The target is a Streptomyces protein containing a resolvase/invertase-type recombinase catalytic domain. Its binding site combines helices, loops and a short stretch of strand, with acidic, basic and nonpolar side chains close together.

Target sequence: MTTPPPLAFIYDRNVIQSTQHLDMRLTGCRNYADRHGWVVADQWIDLGDDALEEARPRFGALLEIMRREAPFRPVICLVHNWSRLAHDGGLRSALQTRVALAGGYCATTFDESDERSHAVLVGRGDA

Starting sequence of the 66-residue minibinder: GFALAEDISRRPGVERNFRDRARRLSEKLFRAYADDLHDYGLITRRELRYLKRNFHRIQAYFRARA

Computed backbone of the complex, before any changes:
């Protein structure tokens, strides 16, 4: 028996009407996942004012599916860069914590991740 | 004045949403919006700083002109 490959949940947000930069970032995320052998589950995008506000309904929808998959395989919230979660450090950390509590971790297309911080975020004591 | 805020409000890619958001958003959300505008090259770093430093006055200005 083998563990299924990691499942990547692509997240982004877009505050402007043009989708040009958004489409480039999403393509970058898909290419990154492919290079790492991650299966792309789908993409979740908060638009307009939702991209700014803390509620982030599409991020919430991502987390619900992530929680269901986490017992069976590694689950990753993949973003282009950290600002796609938020510019505000407090909000960014809160969103990262929600991913950790859902059983996954966040990664960027710049080879950054919070996987090593996962135990600290959820309080497992694994240092 | 508010010549710089008016100039920014007329830029392609921003023009229809900037005034509405300046009138409506909280300071926290407007700062996030301005950060995104800077990330996309629609405003300069100097203009980003101007918007963040002057939010309440800019908001009052656009509300008075609604």
């Amino acid at each position: 028996m083998t563990t299924p490959p990691p499942l990547a949940f692509i997240y982004d947000r877009n505050v402007i009407q043009s989708t040009q930069h958004l489409d480039m970032r999403l393509t970058g995320c898909r290419n990154y996942a492919d290079r790492h052998g991650w299966v792309v589950a789908d993409q979740w995008i908060d638009l307009g004012d939702d991209a700014l506000e803390e509620a982030r309904p599409r991020f919430g929808a991502l987390l619900e599916i992530m929680r269901r998959e986490a017992p069976f395989r590694p689950v990753i919230c993949l973003v282009h860069n950290w600002s796609r979660l938020a510019h505000d450090g407090g909000l960014r950390s809160a969103l990262q914590t929600r991913v950790a509590l859902a059983g996954g971790y966040c990664a960027t297309t710049f080879d950054e991740s919070d996987e090593r911080s996962h135990a600290v975020l959820v309080g497992r004591g694994d240092a | 004045g508010f010549a710089l805020a008016e100039d920014i409000s007329r830029r392609p890619g921003v023009e229809r949403n900037f005034r509405d958001r300046a009138r409506r958003l909280s300071e926290k959300l407007f700062r996030a919006y301005a950060d995104d505008l800077h990330d996309y090259g629609l405003i300069t770093r100097r203009e980003l700083r101007y918007l963040k430093r002057n939010f309440h006055r800019i908001q009052a200005y656009f509300r008075a002109r609604a």

All structures and changes in binding described here come from computational prediction, with no laboratory measurement. Each step makes one substitution in the parent sequence, the best design up to that point.

Problem 1. Binder R16 lies in a loop and has no stable contact with the target. Briefly: what does R16→E do to predicted binding?

Solution. It improves it. The glutamate rests against target Q17. The gain may come from this contact or from removing a positive charge. R16→E enters the parent sequence.

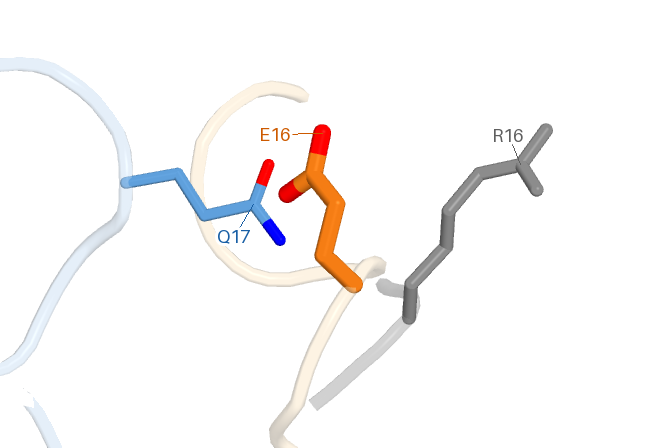
R16→E beside target Q17, with the old side chain in gray, the new one in orange and the target in blue. Here and below, any dashes link polar atoms that lie close in one sampled model; some don't hold up in repeat predictions, and the text doesn't count them.

Problem 2. Binder Y40, in helix 3, hydrogen-bonds to target N14 and packs against V15, I16 and H21. Evaluate Y40→E: better binder, worse binder, or equivalent?

Solution. A better binder, by prediction. E40 still lies against target I16 and H21, and adds a hydrogen bond to H21 and a salt bridge with R25. These bonds probably outweigh the loss of tyrosine's other contacts and of binder L29's packing against target L52. Y40→E is carried forward.

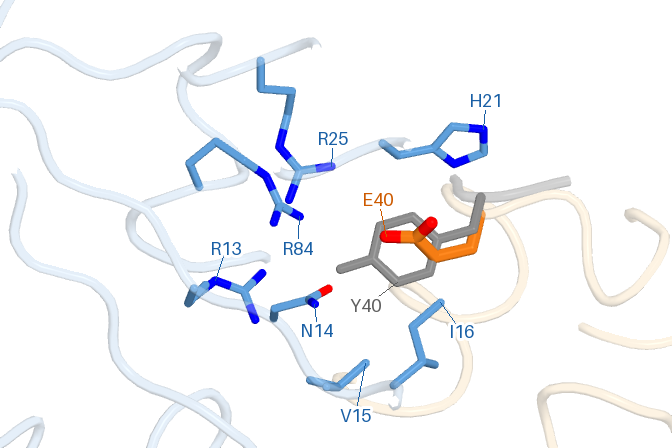
Y40→E among target N14, V15, I16, H21 and R25.

Problem 3. Binder R21, in helix 2, hydrogen-bonds to the backbone of target V15 and forms a salt bridge with D49. Does R21→N compromise recognition of the target?

Solution. Yes, predicted recognition is severely compromised. Asparagine only grazes target I16, and the binder shifts. Binder R24 and K28 lose their salt bridges to target D49 and E54, and new contacts, such as a hydrogen bond from the backbone of binder G13 to target H21, do not compensate. Arginine's reach and charge appear to hold the binder in position. R21 stays.

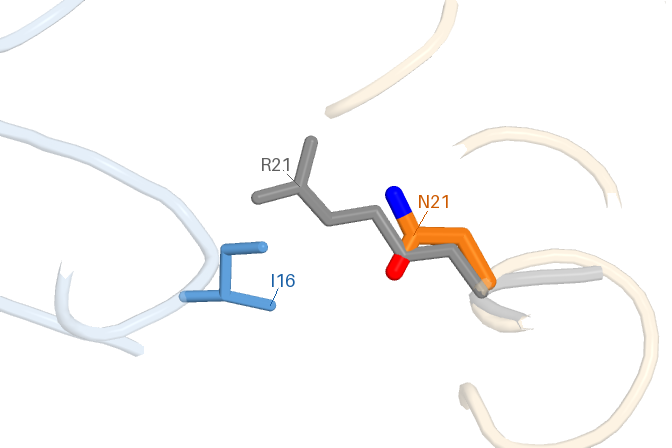
R21→N near target I16, with the old binder superimposed on the new pose.

Problem 4. Binder E40 touches target I16, hydrogen-bonds to H21 and pairs with R25. Briefly: how does E40→Q affect predicted binding?

Solution. It impairs it. Glutamine keeps only the I16 contact, although binder L29 regains target L52. Because the amide is nearly the same size as the carboxylate, the missing charge is the likely cause. The parent sequence keeps E40.

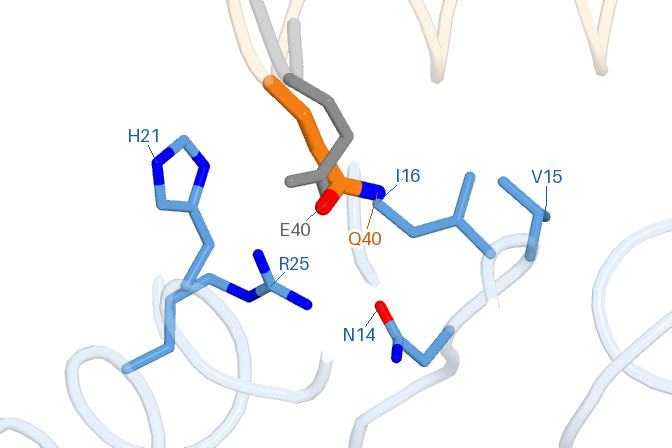
E40→Q with target I16, H21 and R25.

Problem 5. Binder A32, in helix 3, makes only glancing contact with target L52 and H87. Evaluate A32→R: better binder, worse binder, or equivalent?

Solution. The prediction is a better binder. Arginine lies along target L52, hydrogen-bonds to its backbone and forms a salt bridge with D88, which binder K28 gives up. Elsewhere, binder L29 meets target L52 and binder D39 bonds to target S83, while binder E40 loses its packing against target H21. The long side chain seems to reach partners that alanine cannot. A32→R joins the parent sequence.

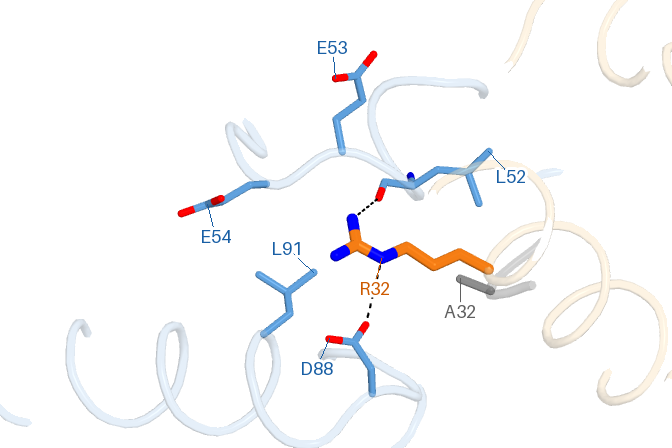
A32→R with target L52, E53, E54, D88 and L91.

Problem 6. With R32 in place, binder E40 still touches target I16 and bonds to H21 and R25. Does E40→Q compromise recognition in this background?

Solution. Yes, modelled recognition falls sharply. Again only the I16 contact survives, and binder D39 also loses its hydrogen bond to target S83. The added arginine apparently cannot stand in for the charge pair at position 40, so E40 remains.

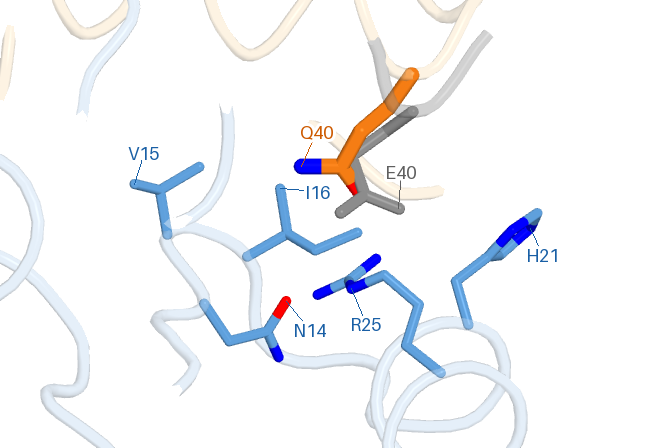
E40→Q beside target N14, V15, I16, H21 and R25.

Problem 7. Binder D36, in helix 3, forms salt bridges with target R13 and R84, touches V15 and hydrogen-bonds to H87. Briefly: what does D36→E do to binding?

Solution. It has essentially no predicted effect. Glutamate preserves all these interactions and also packs against target R13, while binder E40 regains its packing against target H21. The site seems to accommodate an extra methylene as long as the carboxylate remains. The parent sequence keeps D36.

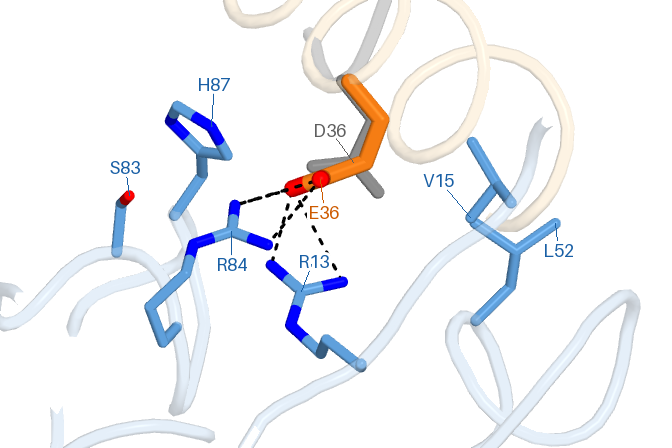
D36→E among target R13, V15, R84 and H87.

Problem 8. The same binder aspartate links target R13, R84 and H87 while resting against V15. Evaluate D36→V: better binder, worse binder, or equivalent?

Solution. A far worse binder is predicted. Valine retains the V15 contact but can form neither salt bridges nor a side-chain hydrogen bond. Together with step 7, this suggests that negative charge matters more here than exact length. The substitution is dropped.

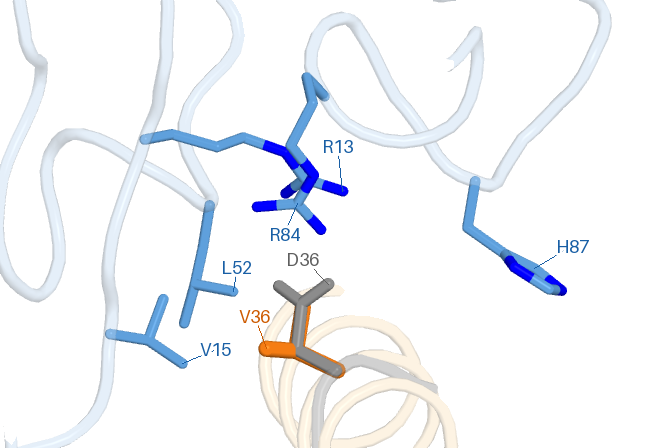
D36→V with target R13, V15, R84 and H87.

Problem 9. Binder E40 lies against target I16, with its carboxylate engaging H21 and R25. Does E40→T compromise recognition of the target?

Solution. Yes, computed recognition is much poorer. Threonine touches only I16, and binder E16 loses contact with target Q17. A short, neutral side chain probably cannot replace glutamate's bonds, even with a hydroxyl to offer. E40 is retained.

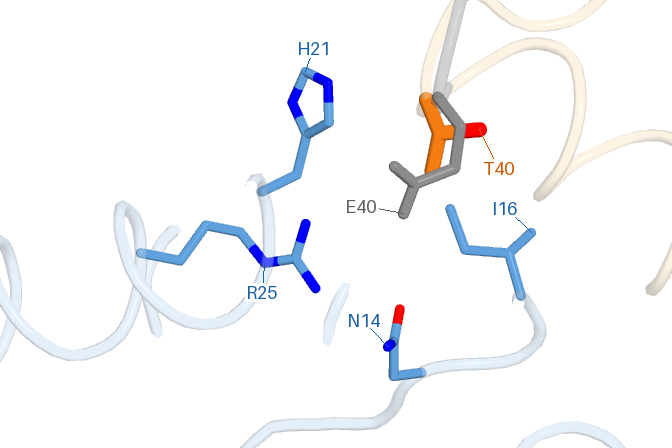
E40→T near target N14, I16, H21 and R25.

Problem 10. Binder E40 contacts target I16, H21 and R25 from within helix 3. Briefly: what does E40→P do to predicted binding?

Solution. It impairs it greatly. No reliable bound arrangement emerges, so there are no new contacts to interpret. Proline removes the carboxylate and, lacking a backbone amide hydrogen, may also disturb the helix. The parent sequence is unchanged.

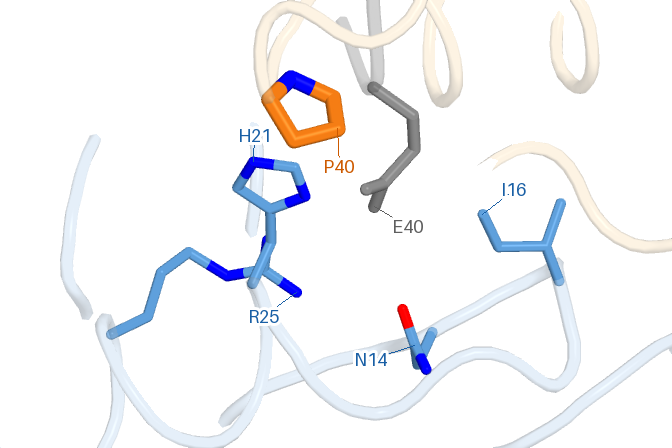
E40→P with target N14, I16, H21 and R25.

Problem 11. Binder D35, in helix 3, rests against target H87. Evaluate D35→E: better binder, worse binder, or equivalent?

Solution. About equivalent in the prediction. Glutamate makes the same contact with H87, and its extra length apparently finds no further partner. D35 stays.

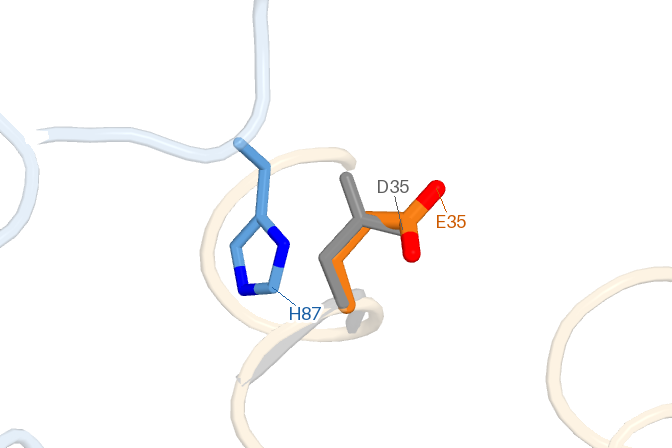
D35→E beside target H87.

Problem 12. Binder E40 pairs with target R25 and also contacts I16 and H21. Does E40→R compromise recognition of the target?

Solution. Yes, predicted recognition suffers badly, and the binder cannot be placed with confidence. A plausible reason is that reversing the charge turns attraction to target R25 into repulsion. The substitution is not kept.

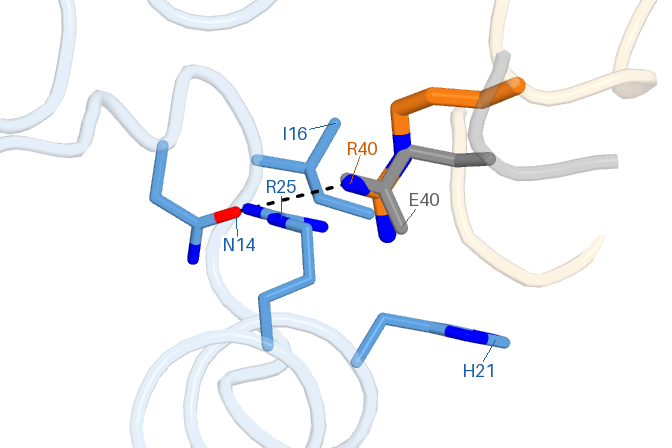
E40→R near target N14, I16, H21 and R25.

Problem 13. Binder Y33, in helix 3, packs against target V15 and L52. Briefly: how does Y33→Q affect binding?

Solution. It strongly impairs predicted binding. Glutamine still touches L52 but loses V15. The broad aromatic ring probably spans these nonpolar residues in a way that a slim, polar side chain cannot. The parent sequence keeps Y33.

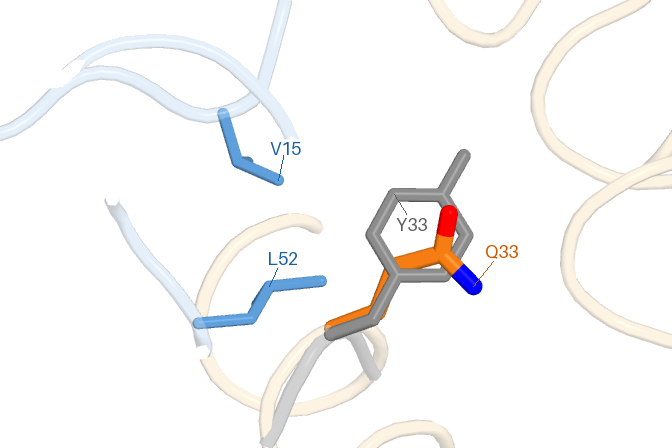
Y33→Q with target V15 and L52.

Problem 14. Binder loop residue E16 lies against target Q17. Evaluate E16→H: better binder, worse binder, or equivalent?

Solution. Roughly equivalent, as modelled. Histidine also packs against Q17, which suggests that the gain in step 1 does not depend on a negative charge. E16 remains.

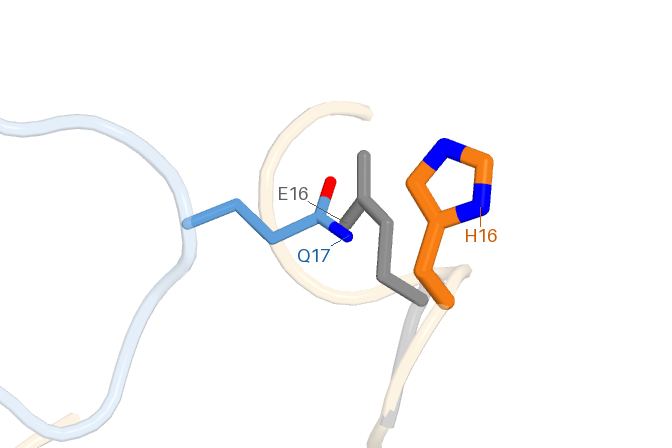
E16→H beside target Q17.

Problem 15. Binder L25, in the loop between helices 2 and 3, only brushes target D49 and L52. Does L25→A compromise recognition of the target?

Solution. Yes, recognition is predicted to weaken. Alanine makes no lasting contact, and the losses spread: binder E16 leaves target Q17, binder R21 loses its bond to the target V15 backbone, and binder R24 loses its salt bridge with target D49. Leucine may therefore help position the residues around it. L25 stays.

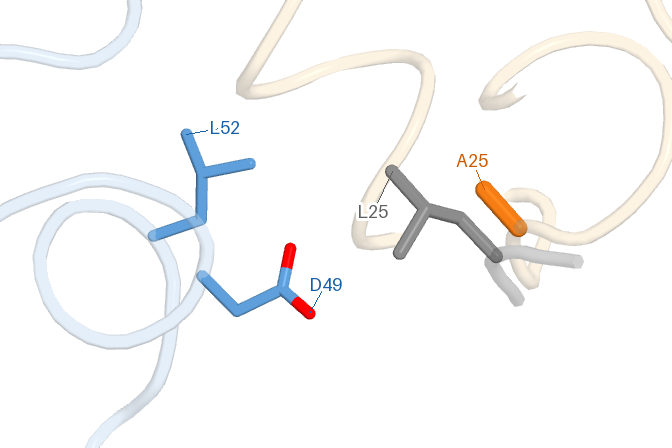
L25→A near target D49 and L52.

Problem 16. Binder N17, in a loop, lightly touches target V15 and Q17. Briefly: what does N17→Q do to binding?

Solution. No appreciable effect is predicted. The new glutamine hydrogen-bonds to the backbone of target V15, but binder E16 loses its contact with target Q17. The two changes may cancel. The parent sequence keeps N17.

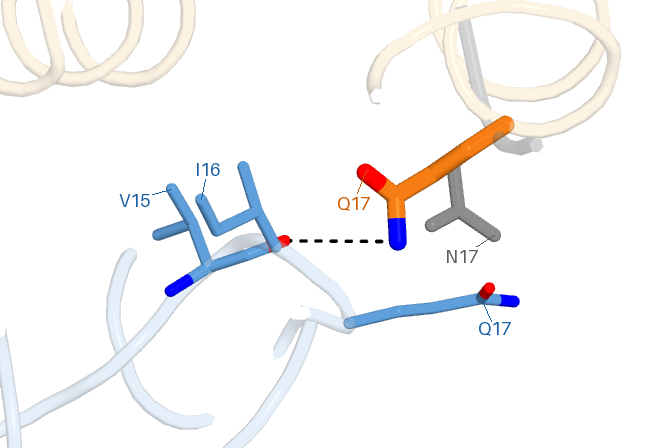
Binder N17→Q with target V15, I16 and Q17.

Problem 17. Binder D39, in helix 3, hydrogen-bonds to target S83 and H87, packs against H87 and forms a salt bridge with R84. Evaluate D39→E: better binder, worse binder, or equivalent?

Solution. A better binder is predicted. Glutamate keeps all these contacts and adds a hydrogen bond to target N81. Unlike at binder positions 35 and 36, the extra methylene brings a new polar partner within reach, which likely explains the gain. D39→E is carried forward.

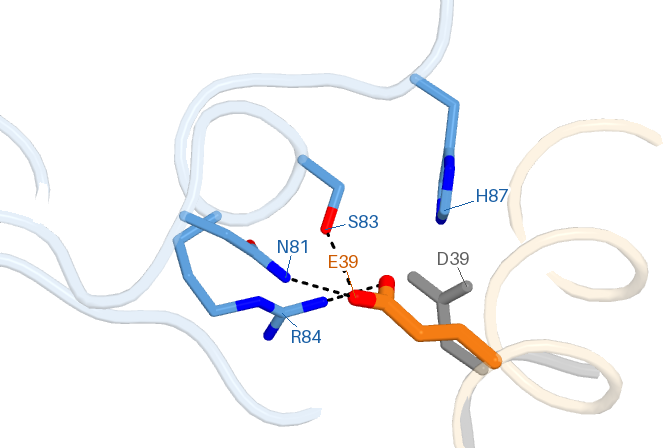
D39→E among target N81, S83, R84 and H87.

Problem 18. Now next to E39, binder E40 contacts target I16, H21 and R25. Does E40→Y, a return to the starting residue, compromise recognition?

Solution. Yes, predicted recognition is compromised. Tyrosine hydrogen-bonds to target N14 and touches I16, but forfeits the bonds to H21 and R25. As in step 2, the carboxylate's interactions appear to be worth more. E40 is kept.

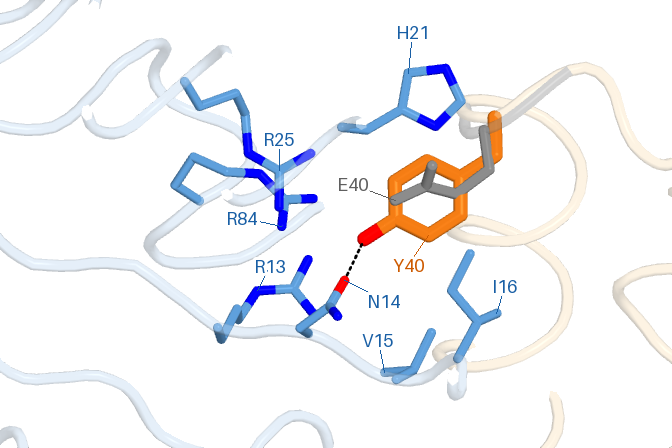
E40→Y among target N14, I16, H21 and R25.

The best design in the series combines R16→E, A32→R, D39→E and Y40→E. It has a confidently modelled interface and is predicted to bind far better than the starting sequence.

Final sequence: GFALAEDISRRPGVEENFRDRARRLSEKLFRRYADDLHEEGLITRRELRYLKRNFHRIQAYFRARA

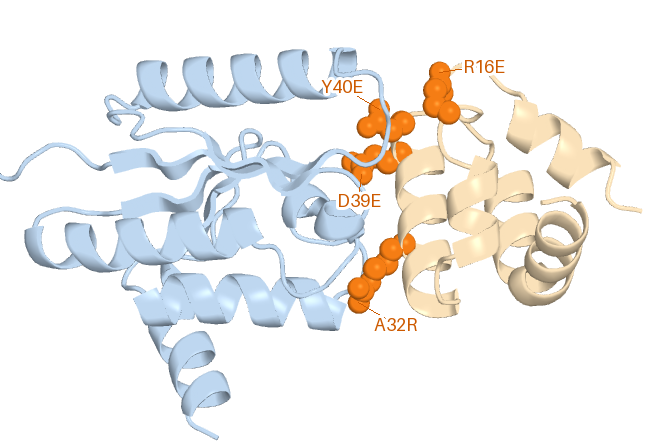
The final complex, with the target in pale blue, the binder in pale orange and the side chains that differ from the start as orange spheres.

Against this target, the predictions favor a binder whose helix 3 presents acidic side chains to the basic part of the site. Binder position 36 takes aspartate or glutamate to pair with target R13 and R84. Position 39 does better with glutamate, which reaches target N81 as well as S83, R84 and H87. Position 40 favors glutamate, facing target H21 and R25, over every alternative tried.

The acidic part of the site is best met by long, basic side chains. Binder R21 links target D49 with the V15 backbone, and binder R32 bonds to the target L52 backbone and, in the final complex, pairs with both E54 and D88. Binder R24 and K28 add salt bridges, though neither is varied here. Among the nonpolar contacts, the predictions favor a ring at binder position 33 across target V15 and L52, and leucine over alanine at position 25. Binder positions 16, 17 and 35 allow some latitude, although glutamate or histidine is preferred to arginine at 16.

The predictions argue against removing the negative charge at binder position 36 or 40, placing proline or arginine at 40, and trading R21, L25 or Y33 for the smaller side chains tried.